Antibody variants against an archaeal SUI1 homolog

An arginine at the end of a run of basic strand residues marks this binding site on the archaeal protein translation factor SUI1 homolog. The site also takes in hydrophobic strand residues and a loop rich in cysteine and proline.

The target sequence is: MPEICPKCGLPKEICACDILDKEEVRKIKVYATKKRFRKLVTIIEGLDGERLEQTAKELKQKLACGGTVKDGVIILQGNHTQKMKAMLKAQNYPEESITVIYGLN

The starting binder, an antibody Fv, is: VH: EVQLVQSGAEVKKPGSSVKVSCKASGGGLIFFLVSWVRQAPGQGLEWMGGILPFWDMANYAQKFQGRVTITADESTSTAYMELSSLRSEDTAVYYCARMGVTINRLGKDSWGQGTLVTVSS VL: NFMLTQPHSVSESPGKTVTISCTRSSGKIEKRKVYWYQQRPGSAPTTVIYRNNKRPSGVPDRFSGSIDSSSNSASLTISGLKTEDEADYYCQSWDYSLQQFVFGGGTKLTVL

The predicted pose of the binder on its target:
């Protein structure tokens, strides 16, 4: 069960309370979360729909992991947050449009 | 634009159960908080509970703990609220709401049209 | 646990400004996010303010939200009142100890 933010009632790993107060959040957001049955996944959201499926395919191939696209969001098995900024930059996404959030427990 | 369409009005006897559905079209429920809120005639809004479908996590207001069950079916983009052991005080309009929970979805809230549940003998 | 107290009703003339208060009975209001909803007669609620002072897309900028730590209250301010603003308004905040949302009692706004 994810830890709940005391301020807004949303899971802490997706809550933006501290970030929205201090810095501009970029269009593309990358974070890890524990899915049902504590399965760890990496979430990538904010990508253009035109490139969404191809980006997901390339990430799965390069990271040798499973994953899917659901509701405009890329979901990858495992925690890939440490590599993700570089991986998206290599796929021609502007680095300045990417925010990676660390700190999943 | 996402639309939430709820199931139709129901007339129930005391002691029975009701299950209200809330189907999203034009988008999914998986990355949203789906809340259930009721309003008795002439009264204010009352939060009953909610579900975070991606995390499979439901929370219930203490007043309804043990009588309410909230679920979601990802394959049909439909959330459900079931209220058991109905009494006349449960007569109300029941709303579902889909509230954005990720940064790119904050403020992208949608509300269903409401479902009248009447509990009478 | 706590209550959110709102005035029963408020009224003001078109073009003027109204403020609707939402006072928290225990615990500090600034530690939790406050949400505001509008419900026109016969309609479902809609969100007009989220996370204290943010407006959803499509909500006019004459709607604003604020927090006052000294009075332990949140406020919804509507400037340039229009007849279409006549509605019931509800505040909502999170109760961390009970893990539930709590609504205020609601305020009927009349635009005379």
């Amino acid at each position: 069960m994810p830890e709940i933010c005391p301020k807004c009632g949303l899971p802490k790993e997706i809550c933006a309370c501290d970030i929205l107060d201090k810095e501009e959040v970029r269009k593309i957001k990358v974070y890890a979360t524990k899915k049902r049955f504590r399965k760890l996944v990496t979430i990538i959201e904010g990508l253009d729909g035109e490139r969404l499926e191809q980006t997901a395919k390339e990430l799965k191939q390069k990271l040798a992991c499973g994953g899917t696209v659901k509701d405009g969001v890329i979901i990858l098995q495992g925690n890939h947050t440490q590599k993700m900024k570089a991986m998206l930059k290599a796929q021609n996404y502007p680095e300045e449009s990417i925010t990676v959030i660390y700190g999943l427990n | 634009e996402v639309q939430l369409v709820q199931s139709g009005a129901e007339v129930k006897k005391p002691g029975s159960s009701v299950k209200v559905s809330c189907k999203a079209s034009g988008g999914g429920l998986i990355f949203f908080l789906v809340s259930w809120v009721r309003q008795a005639p002439g009264q204010g809004l009352e939060w009953m509970g909610g579900i975070l479908p991606f995390w499979d996590m439901a929370n219930y207001a203490q007043k309804f703990q043990g009588r309410v069950t909230i679920t979601a079916d990802e394959s049909t983009s439909t959330a459900y609220m079931e209220l058991s052991s109905l009494r006349s005080e449960d007569t109300a309009v029941y709303y579902c709401a889909r509230m954005g929970v990720t940064i790119n979805r904050l403020g992208k809230d949608s509300w269903g049209q409401g479902t009248l549940v009447t509990v009478s003998s | 646990n706590f209550m959110l107290t709102q005035p029963h009703s408020v009224s003001e003339s078109p073009g003027k400004t109204v403020t609707i208060s939402c006072t928290r009975s225990s615990g500090k209001i600034e530690k939790r996010k406050v949400y505001w909803y509008q419900q026109r007669p016969g309609s479902a609620p809609t969100t007009v303010i989220y996370r204290n002072n943010k407006r959803p897309s499509g909500v006019p900028d004459r709607f604003s939200g604020s927090i006052d730590s000294s009075s332990n209250s949140a406020s919804l301010t509507i400037s340039g009142l229009k007849t279409e603003d006549e509605a019931d308004y509800y505040c909502q905040s999170w109760d961390y100890s009970l893990q539930q949302f709590v609504f205020g009692g609601g305020t009927k706004l009349t635009v005379l």

All structures and binding changes described here are predictions of a computational model, not experimental observations. Binder residues carry H: for the heavy chain or L: for the light chain, and target residues have no prefix. Numbering is sequential along each chain and follows no antibody scheme. Each variant is compared with the parent, the best design so far.

L:Arg51Leu replaces a CDR-L2 arginine that rests against Cys17. It would seem that the edit leaves predicted affinity where it was, and the parent stays. Leucine only grazes Cys8, Cys17 and Leu20, which suggests that the arginine contributes little in this setting.

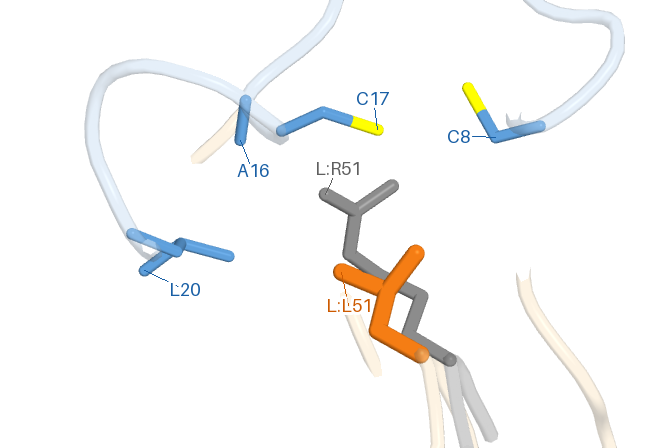
L:Arg51Leu near Cys8, Cys17 and Leu20, with the old side chain gray, the new one orange and target residues blue. The close-ups each come from a single predicted structure, whose polar contacts are dashed; the text goes by what most predictions agree on, which may be fewer bonds.

H:Phe54Trp enlarges a CDR-H2 ring that lies on Lys35, Val41, Ile43 and Ile75. The variant behaves as a weaker binder in the model and is dropped. No reliable bound structure emerges, but the indole may be too bulky for this largely hydrophobic patch.

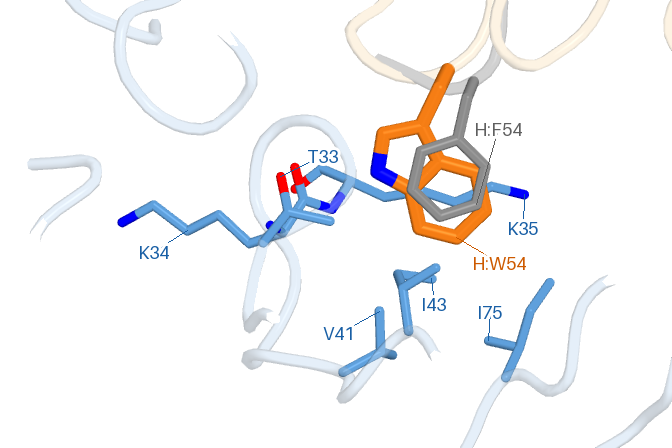
H:Phe54Trp beside Lys35, Val41, Ile43 and Ile75.

H:Phe31Val shrinks a CDR-H1 residue that contacts Lys70, Asp71, Val73 and Ile75. The computed call is worse, so phenylalanine stays. The model cannot place this variant with confidence; valine is probably too short to cover Val73 and Ile75.

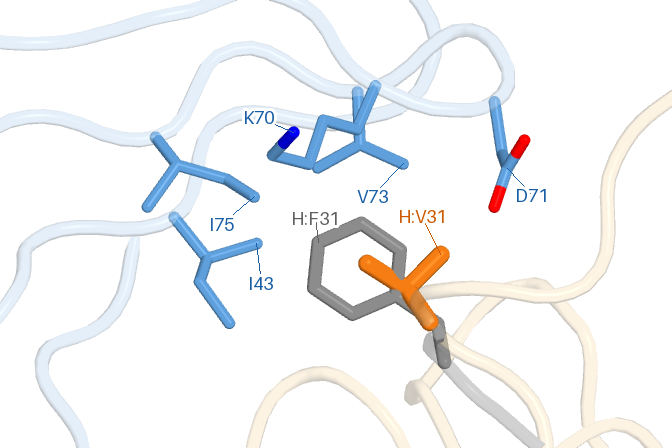
H:Phe31Val beside Lys70, Asp71, Val73 and Ile75.

H:Val101Ile/L:Arg51Glu enlarges a CDR-H3 valine touching Leu10 and Ile14, and reverses the charge beside Cys17. The pair appears to lower predicted affinity and is set aside. Its binding geometry is uncertain. Crowding at Leu10 or an acid poorly suited to the helix bearing Asp21 could each be responsible.

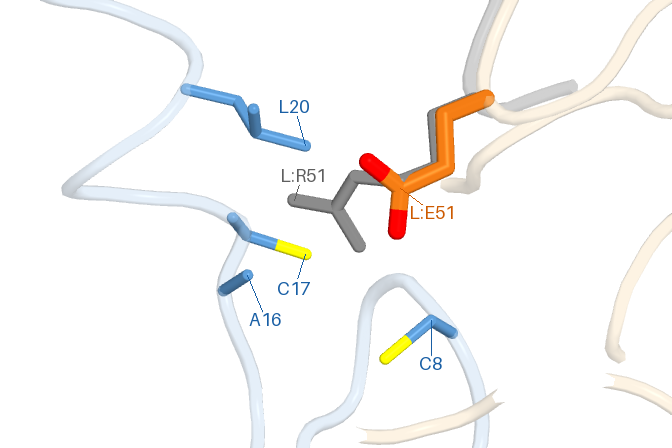
L:Arg51Glu near Cys8, Ala16, Cys17 and Leu20.

H:Trp55Leu replaces a CDR-H2 tryptophan that lies against Pro11 and Ile14 and hydrogen-bonds to Thr33. This variant is modelled as a severely compromised binder and is discarded. It has no dependable docked structure. Leucine offers neither the broad ring nor its hydrogen-bond donor, and both plausibly matter.

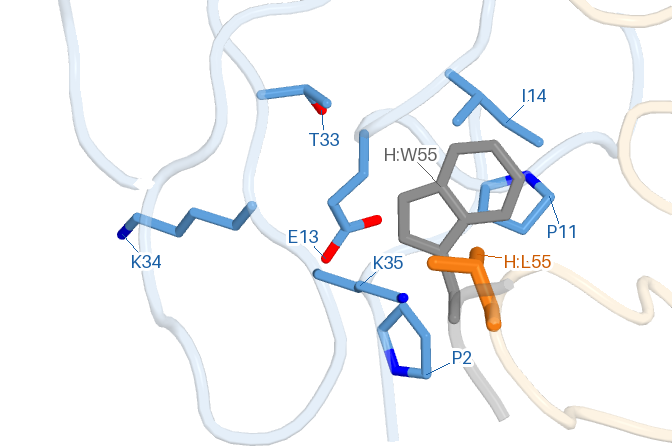
H:Trp55Leu among Pro11, Ile14 and Thr33.

H:Thr102Arg/L:Lys31Gln changes a CDR-H3 threonine hydrogen-bonded to Glu45 and a CDR-L1 lysine that skims Pro6 and Lys7. The prediction is far worse, and neither edit is kept. The complex is not confidently modelled. Although arginine complements Glu45 in charge, it may not fit where threonine does, but the two edits cannot be judged separately.

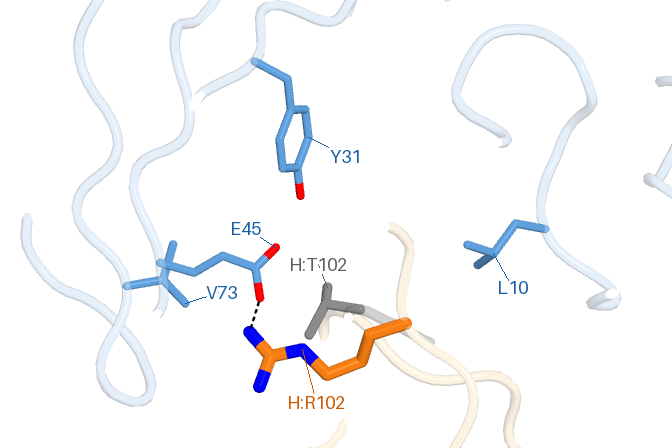
H:Thr102Arg near Leu10, Tyr31, Glu45 and Val73.

H:Ile30Asn/H:Arg105Ile alters a CDR-H1 isoleucine resting on Lys70 and Asp71, and a CDR-H3 arginine that forms a salt bridge with Glu45 and a hydrogen bond to the Asp71 backbone. Predicted affinity seems to stay level, so the parent stands. Asparagine still touches Lys70, while the new isoleucine finds no lasting partner. Arg36 loses its salt bridge to H:Asp56 but gains one to framework residue H:Glu74, along with a backbone hydrogen bond to H:Phe54. Gains and losses may cancel.

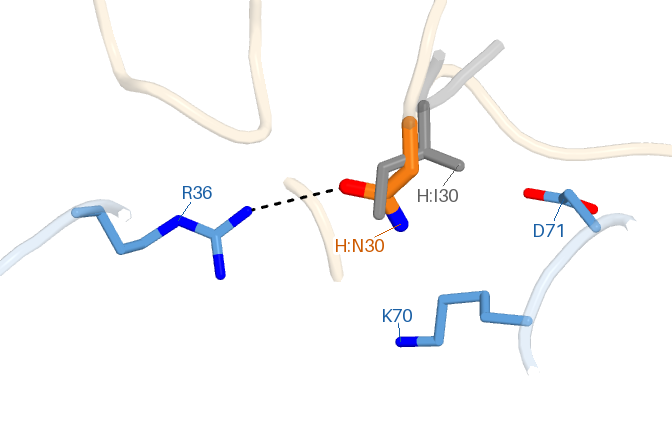
H:Ile30Asn beside Arg36, Lys70 and Asp71.

H:Ile103Lys/L:Tyr35Phe puts a charge on a CDR-H3 position contacting Ala16 and Lys29, and removes the hydroxyl from a CDR-L1 tyrosine that brushes Cys8. The variant behaves as a much poorer binder in the model and is dropped. No trustworthy arrangement is found. Repulsion from Lys29 is a reasonable guess, though the lost hydroxyl may also count.

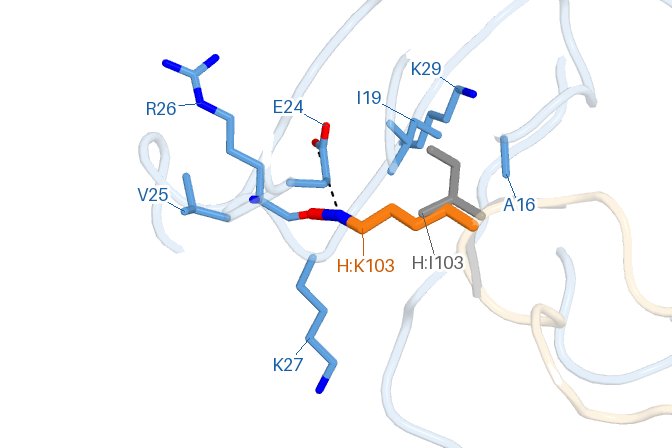
H:Ile103Lys near Ala16, Lys27 and Lys29.

L:Lys33Thr shortens a CDR-L1 lysine that touches Lys7, Cys8 and Cys17 and pairs backbone to backbone with Lys7. The computed call is no real difference, and the parent is retained. Threonine keeps the backbone pairing and adds another hydrogen bond to the Lys7 backbone, while both it and L:Arg51 lose Cys17. The main chain may matter more here than the side chain.

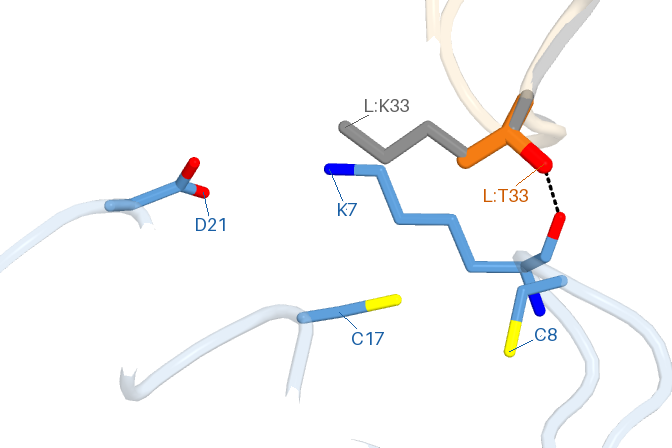
L:Lys33Thr beside Lys7, Cys8, Cys17 and Asp21.

H:Phe54Glu/L:Phe101Leu swaps the ring on Lys35, Val41, Ile43 and Ile75 for an acid, and trims a CDR-L3 residue in faint contact with Cys8. It would seem that this leaves predicted affinity far lower, so both edits are rejected. The binder's placement is unresolved. Burying a carboxylate on hydrophobic residues is the likelier cost, although that edit is not tested alone.

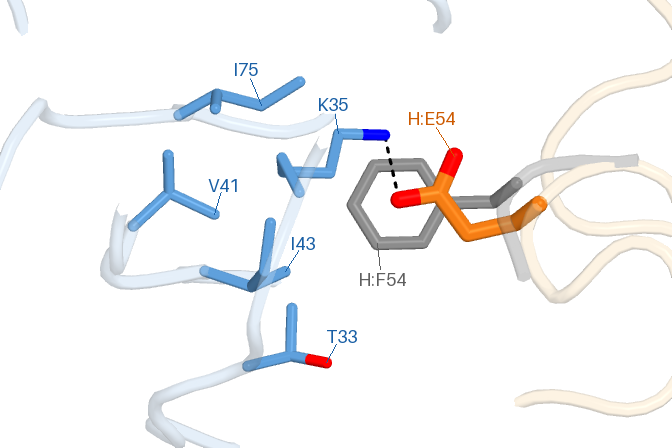
H:Phe54Glu beside Lys35, Val41, Ile43 and Ile75.

H:Arg105Gln neutralizes the CDR-H3 arginine that engages Glu45 and the Asp71 backbone. The variant is modelled as an improved binder and becomes the parent. Glutamine gives up the salt bridge but keeps the hydrogen bond. Elsewhere, H:Phe54 gains a backbone bond to Arg36 and H:Leu52 reaches Leu10, while a few packing contacts lapse. As the earlier variant with isoleucine here also suggests, the salt bridge seems dispensable, and a smaller polar residue may let the loops settle while still holding Asp71.

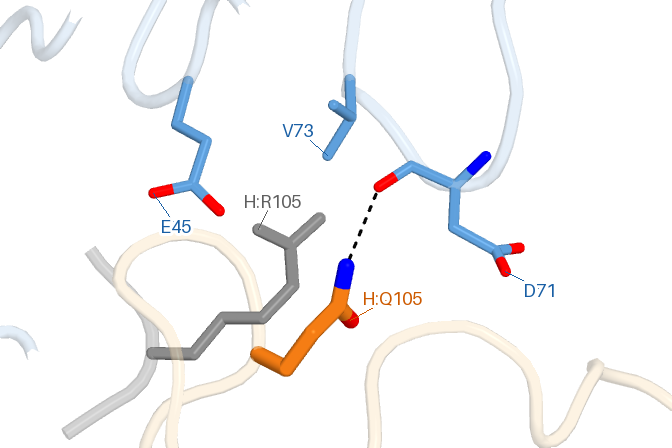
H:Arg105Gln near Glu45, Asp71 and Val73.

L:Lys31Asn/L:Tyr96Asp changes the lysine that skims Pro6 and Lys7, and a CDR-L3 tyrosine lying on Ile4 and Pro6. The prediction is far better, and both edits pass into the parent. Asparagine only grazes Lys7, and aspartate keeps the Pro6 contact. In CDR-H3, H:Thr102 and H:Ile103 gain contacts with Glu45 as some others are lost. The local contacts hardly explain so large a gain. A less positive surface near Lys7 may help, but neither edit can take the credit alone.

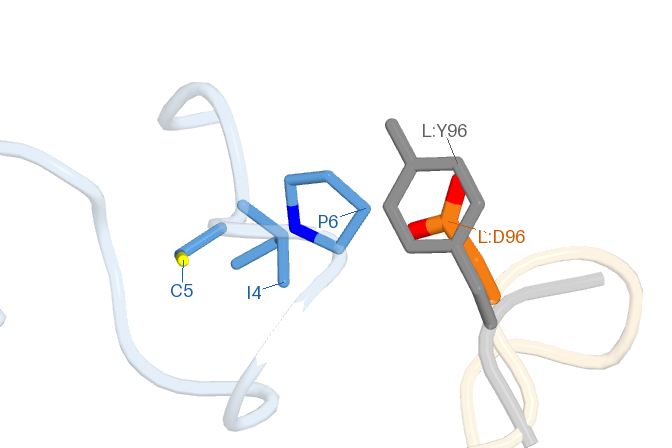
L:Tyr96Asp beside Ile4, Cys5 and Pro6.

H:Ile30Asp places an acid at the CDR-H1 position that now touches only Lys70. The edit appears to raise predicted affinity and is carried forward. Aspartate keeps that contact and forms salt bridges with both Arg36 and Lys70, while Arg36 also gains a hydrogen bond to the H:Pro53 backbone. Charge pairing is the likely reason, as neither isoleucine nor the asparagine tried earlier can supply it.

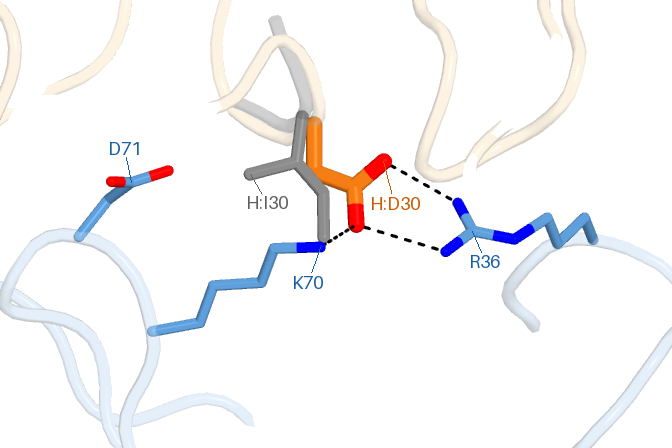
H:Ile30Asp beside Arg36, Lys70 and Asp71.

H:Trp55Tyr substitutes another aromatic residue for the tryptophan, which in this parent lies on Ile14 and Thr33 and hydrogen-bonds to the latter. The variant behaves as a much weaker binder in the model and is dropped. Tyrosine still touches both residues but hydrogen-bonds to Tyr31 instead, and Arg36 loses its salt bridges to H:Asp30 and H:Glu74. The particular shape and donor position of the indole seem to matter beyond aromatic character.

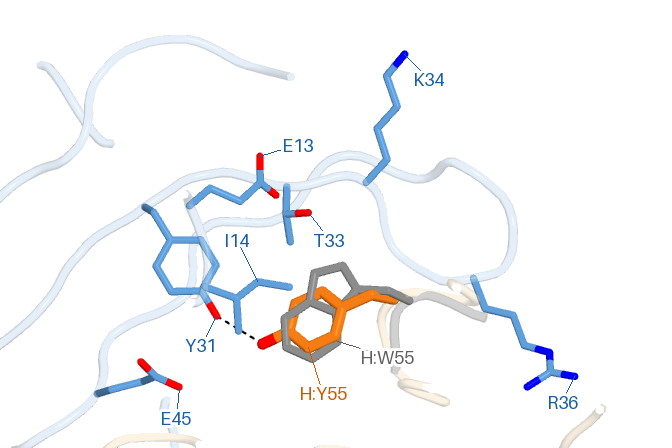
H:Trp55Tyr among Ile14, Tyr31, Thr33 and Arg36.

H:Asn104Thr/L:Lys33Tyr replaces a CDR-H3 asparagine that touches Val73 and bonds to the Gly46 backbone, together with the lysine on Lys7, Cys8 and Cys17, which now also forms a salt bridge with Asp21. The computed call is worse, so the parent stays. Threonine merely rests on Gly46, and tyrosine keeps the lysine's other contacts but offers Asp21 a neutral hydrogen bond. Either change in polar contacts could explain the decline.

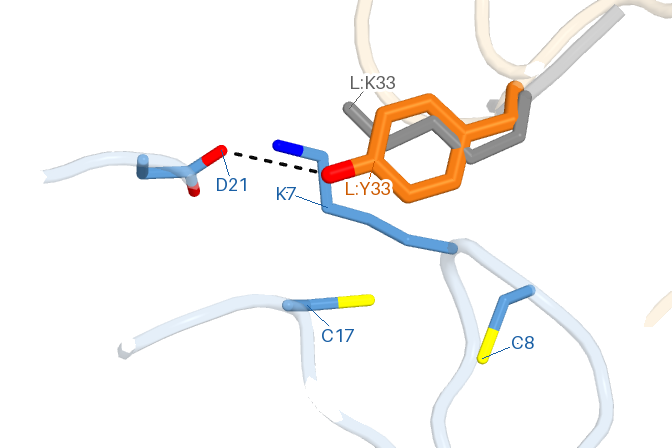
L:Lys33Tyr beside Lys7, Cys8, Cys17 and Asp21.

L:Gln99Val alters a CDR-L3 glutamine that scarcely reaches Ile4. It would seem to leave predicted affinity unchanged and is not adopted. Valine makes no persistent contact, as might be expected at the fringe of the interface.

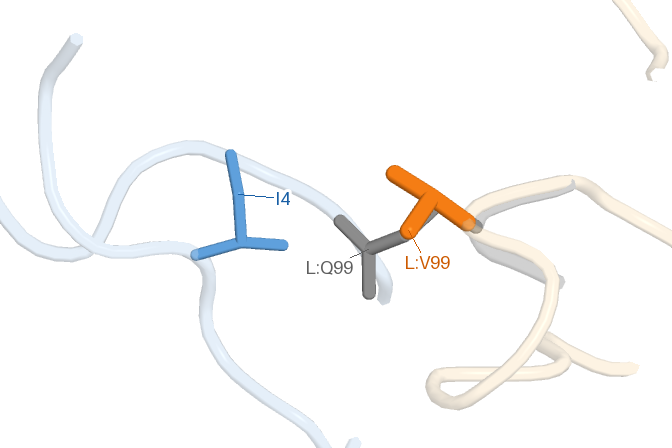
L:Gln99Val near Ile4.

H:Trp55Ile puts a branched aliphatic side chain in place of the indole on Ile14 and Thr33. The variant is modelled as a far poorer binder, and tryptophan stays. No convincing complex results. Taken with leucine and tyrosine, this suggests that neither hydrophobicity nor a smaller ring can replace tryptophan's combination of packing and hydrogen bonding to Thr33.

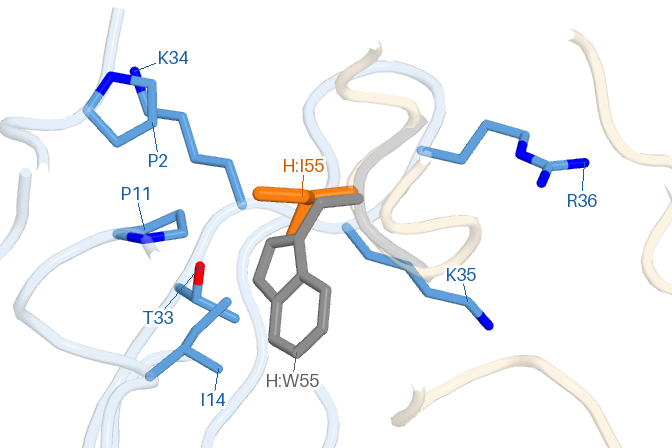
H:Trp55Ile among Pro11, Ile14 and Thr33.

H:Asp30Thr/L:Asp96Ser removes two acids, one bridging Arg36 and Lys70 and the other resting on Pro6. The prediction is far worse, so both aspartates remain. Threonine touches Lys70 and makes a backbone hydrogen bond to Asp71, but both salt bridges vanish, as does the bond from H:Pro53 to Arg36. Serine still contacts Pro6. Lost charge pairing is the probable cause, though each edit's share is unknown.

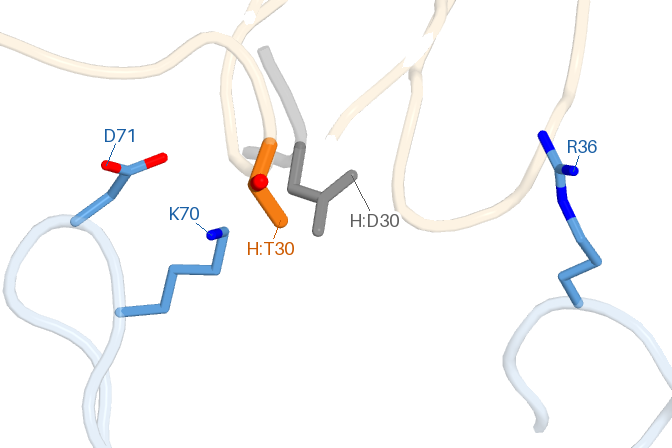
H:Asp30Thr beside Arg36, Lys70 and Asp71.

The best design overall carries H:Ile30Asp/H:Arg105Gln/L:Lys31Asn/L:Tyr96Asp. Its interface is modelled with confidence, and it is predicted to bind far better than the start.

Its sequence is: VH: EVQLVQSGAEVKKPGSSVKVSCKASGGGLDFFLVSWVRQAPGQGLEWMGGILPFWDMANYAQKFQGRVTITADESTSTAYMELSSLRSEDTAVYYCARMGVTINQLGKDSWGQGTLVTVSS VL: NFMLTQPHSVSESPGKTVTISCTRSSGKIENRKVYWYQQRPGSAPTTVIYRNNKRPSGVPDRFSGSIDSSSNSASLTISGLKTEDEADYYCQSWDDSLQQFVFGGGTKLTVL

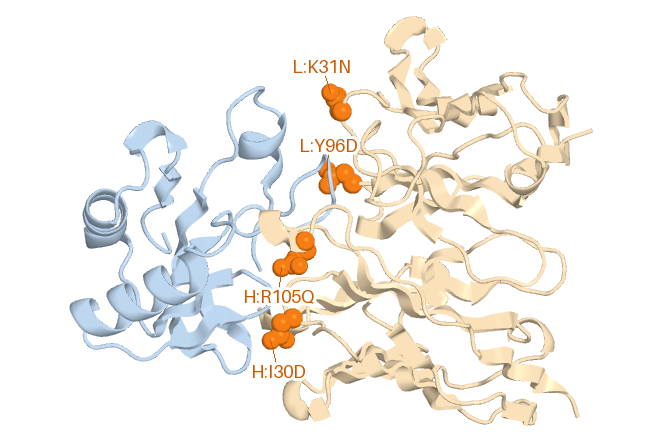
The whole final complex, with the target pale blue, the binder pale orange and the side chains that differ from the start as orange spheres.

Against this target, the predictions favor an aromatic core on the heavy chain: H:Trp55 on Ile14 and Thr33, H:Phe54 on Val41, Ile43 and Ile75, and H:Phe31 on Ile43, Val73 and Ile75. Around it they favor an acid, H:Asp30, between Arg36 and Lys70, and a neutral hydrogen-bond donor, H:Gln105, at the Asp71 backbone. Hydrophobic H:Val101 and H:Ile103 and small polar H:Thr102 and H:Asn104 look worth keeping, although that evidence comes only from paired edits.

On the light chain, the predictions favor neutral L:Asn31 together with acidic L:Asp96 near Pro6 and Lys7. The same target loop is held by the backbone of L:Lys33 and the ring of L:Trp94, which no variant tests. The changes to avoid are replacing the core aromatics, even with other rings, stripping away the two acids and, more tentatively, adding positive charge to the middle of CDR-H3.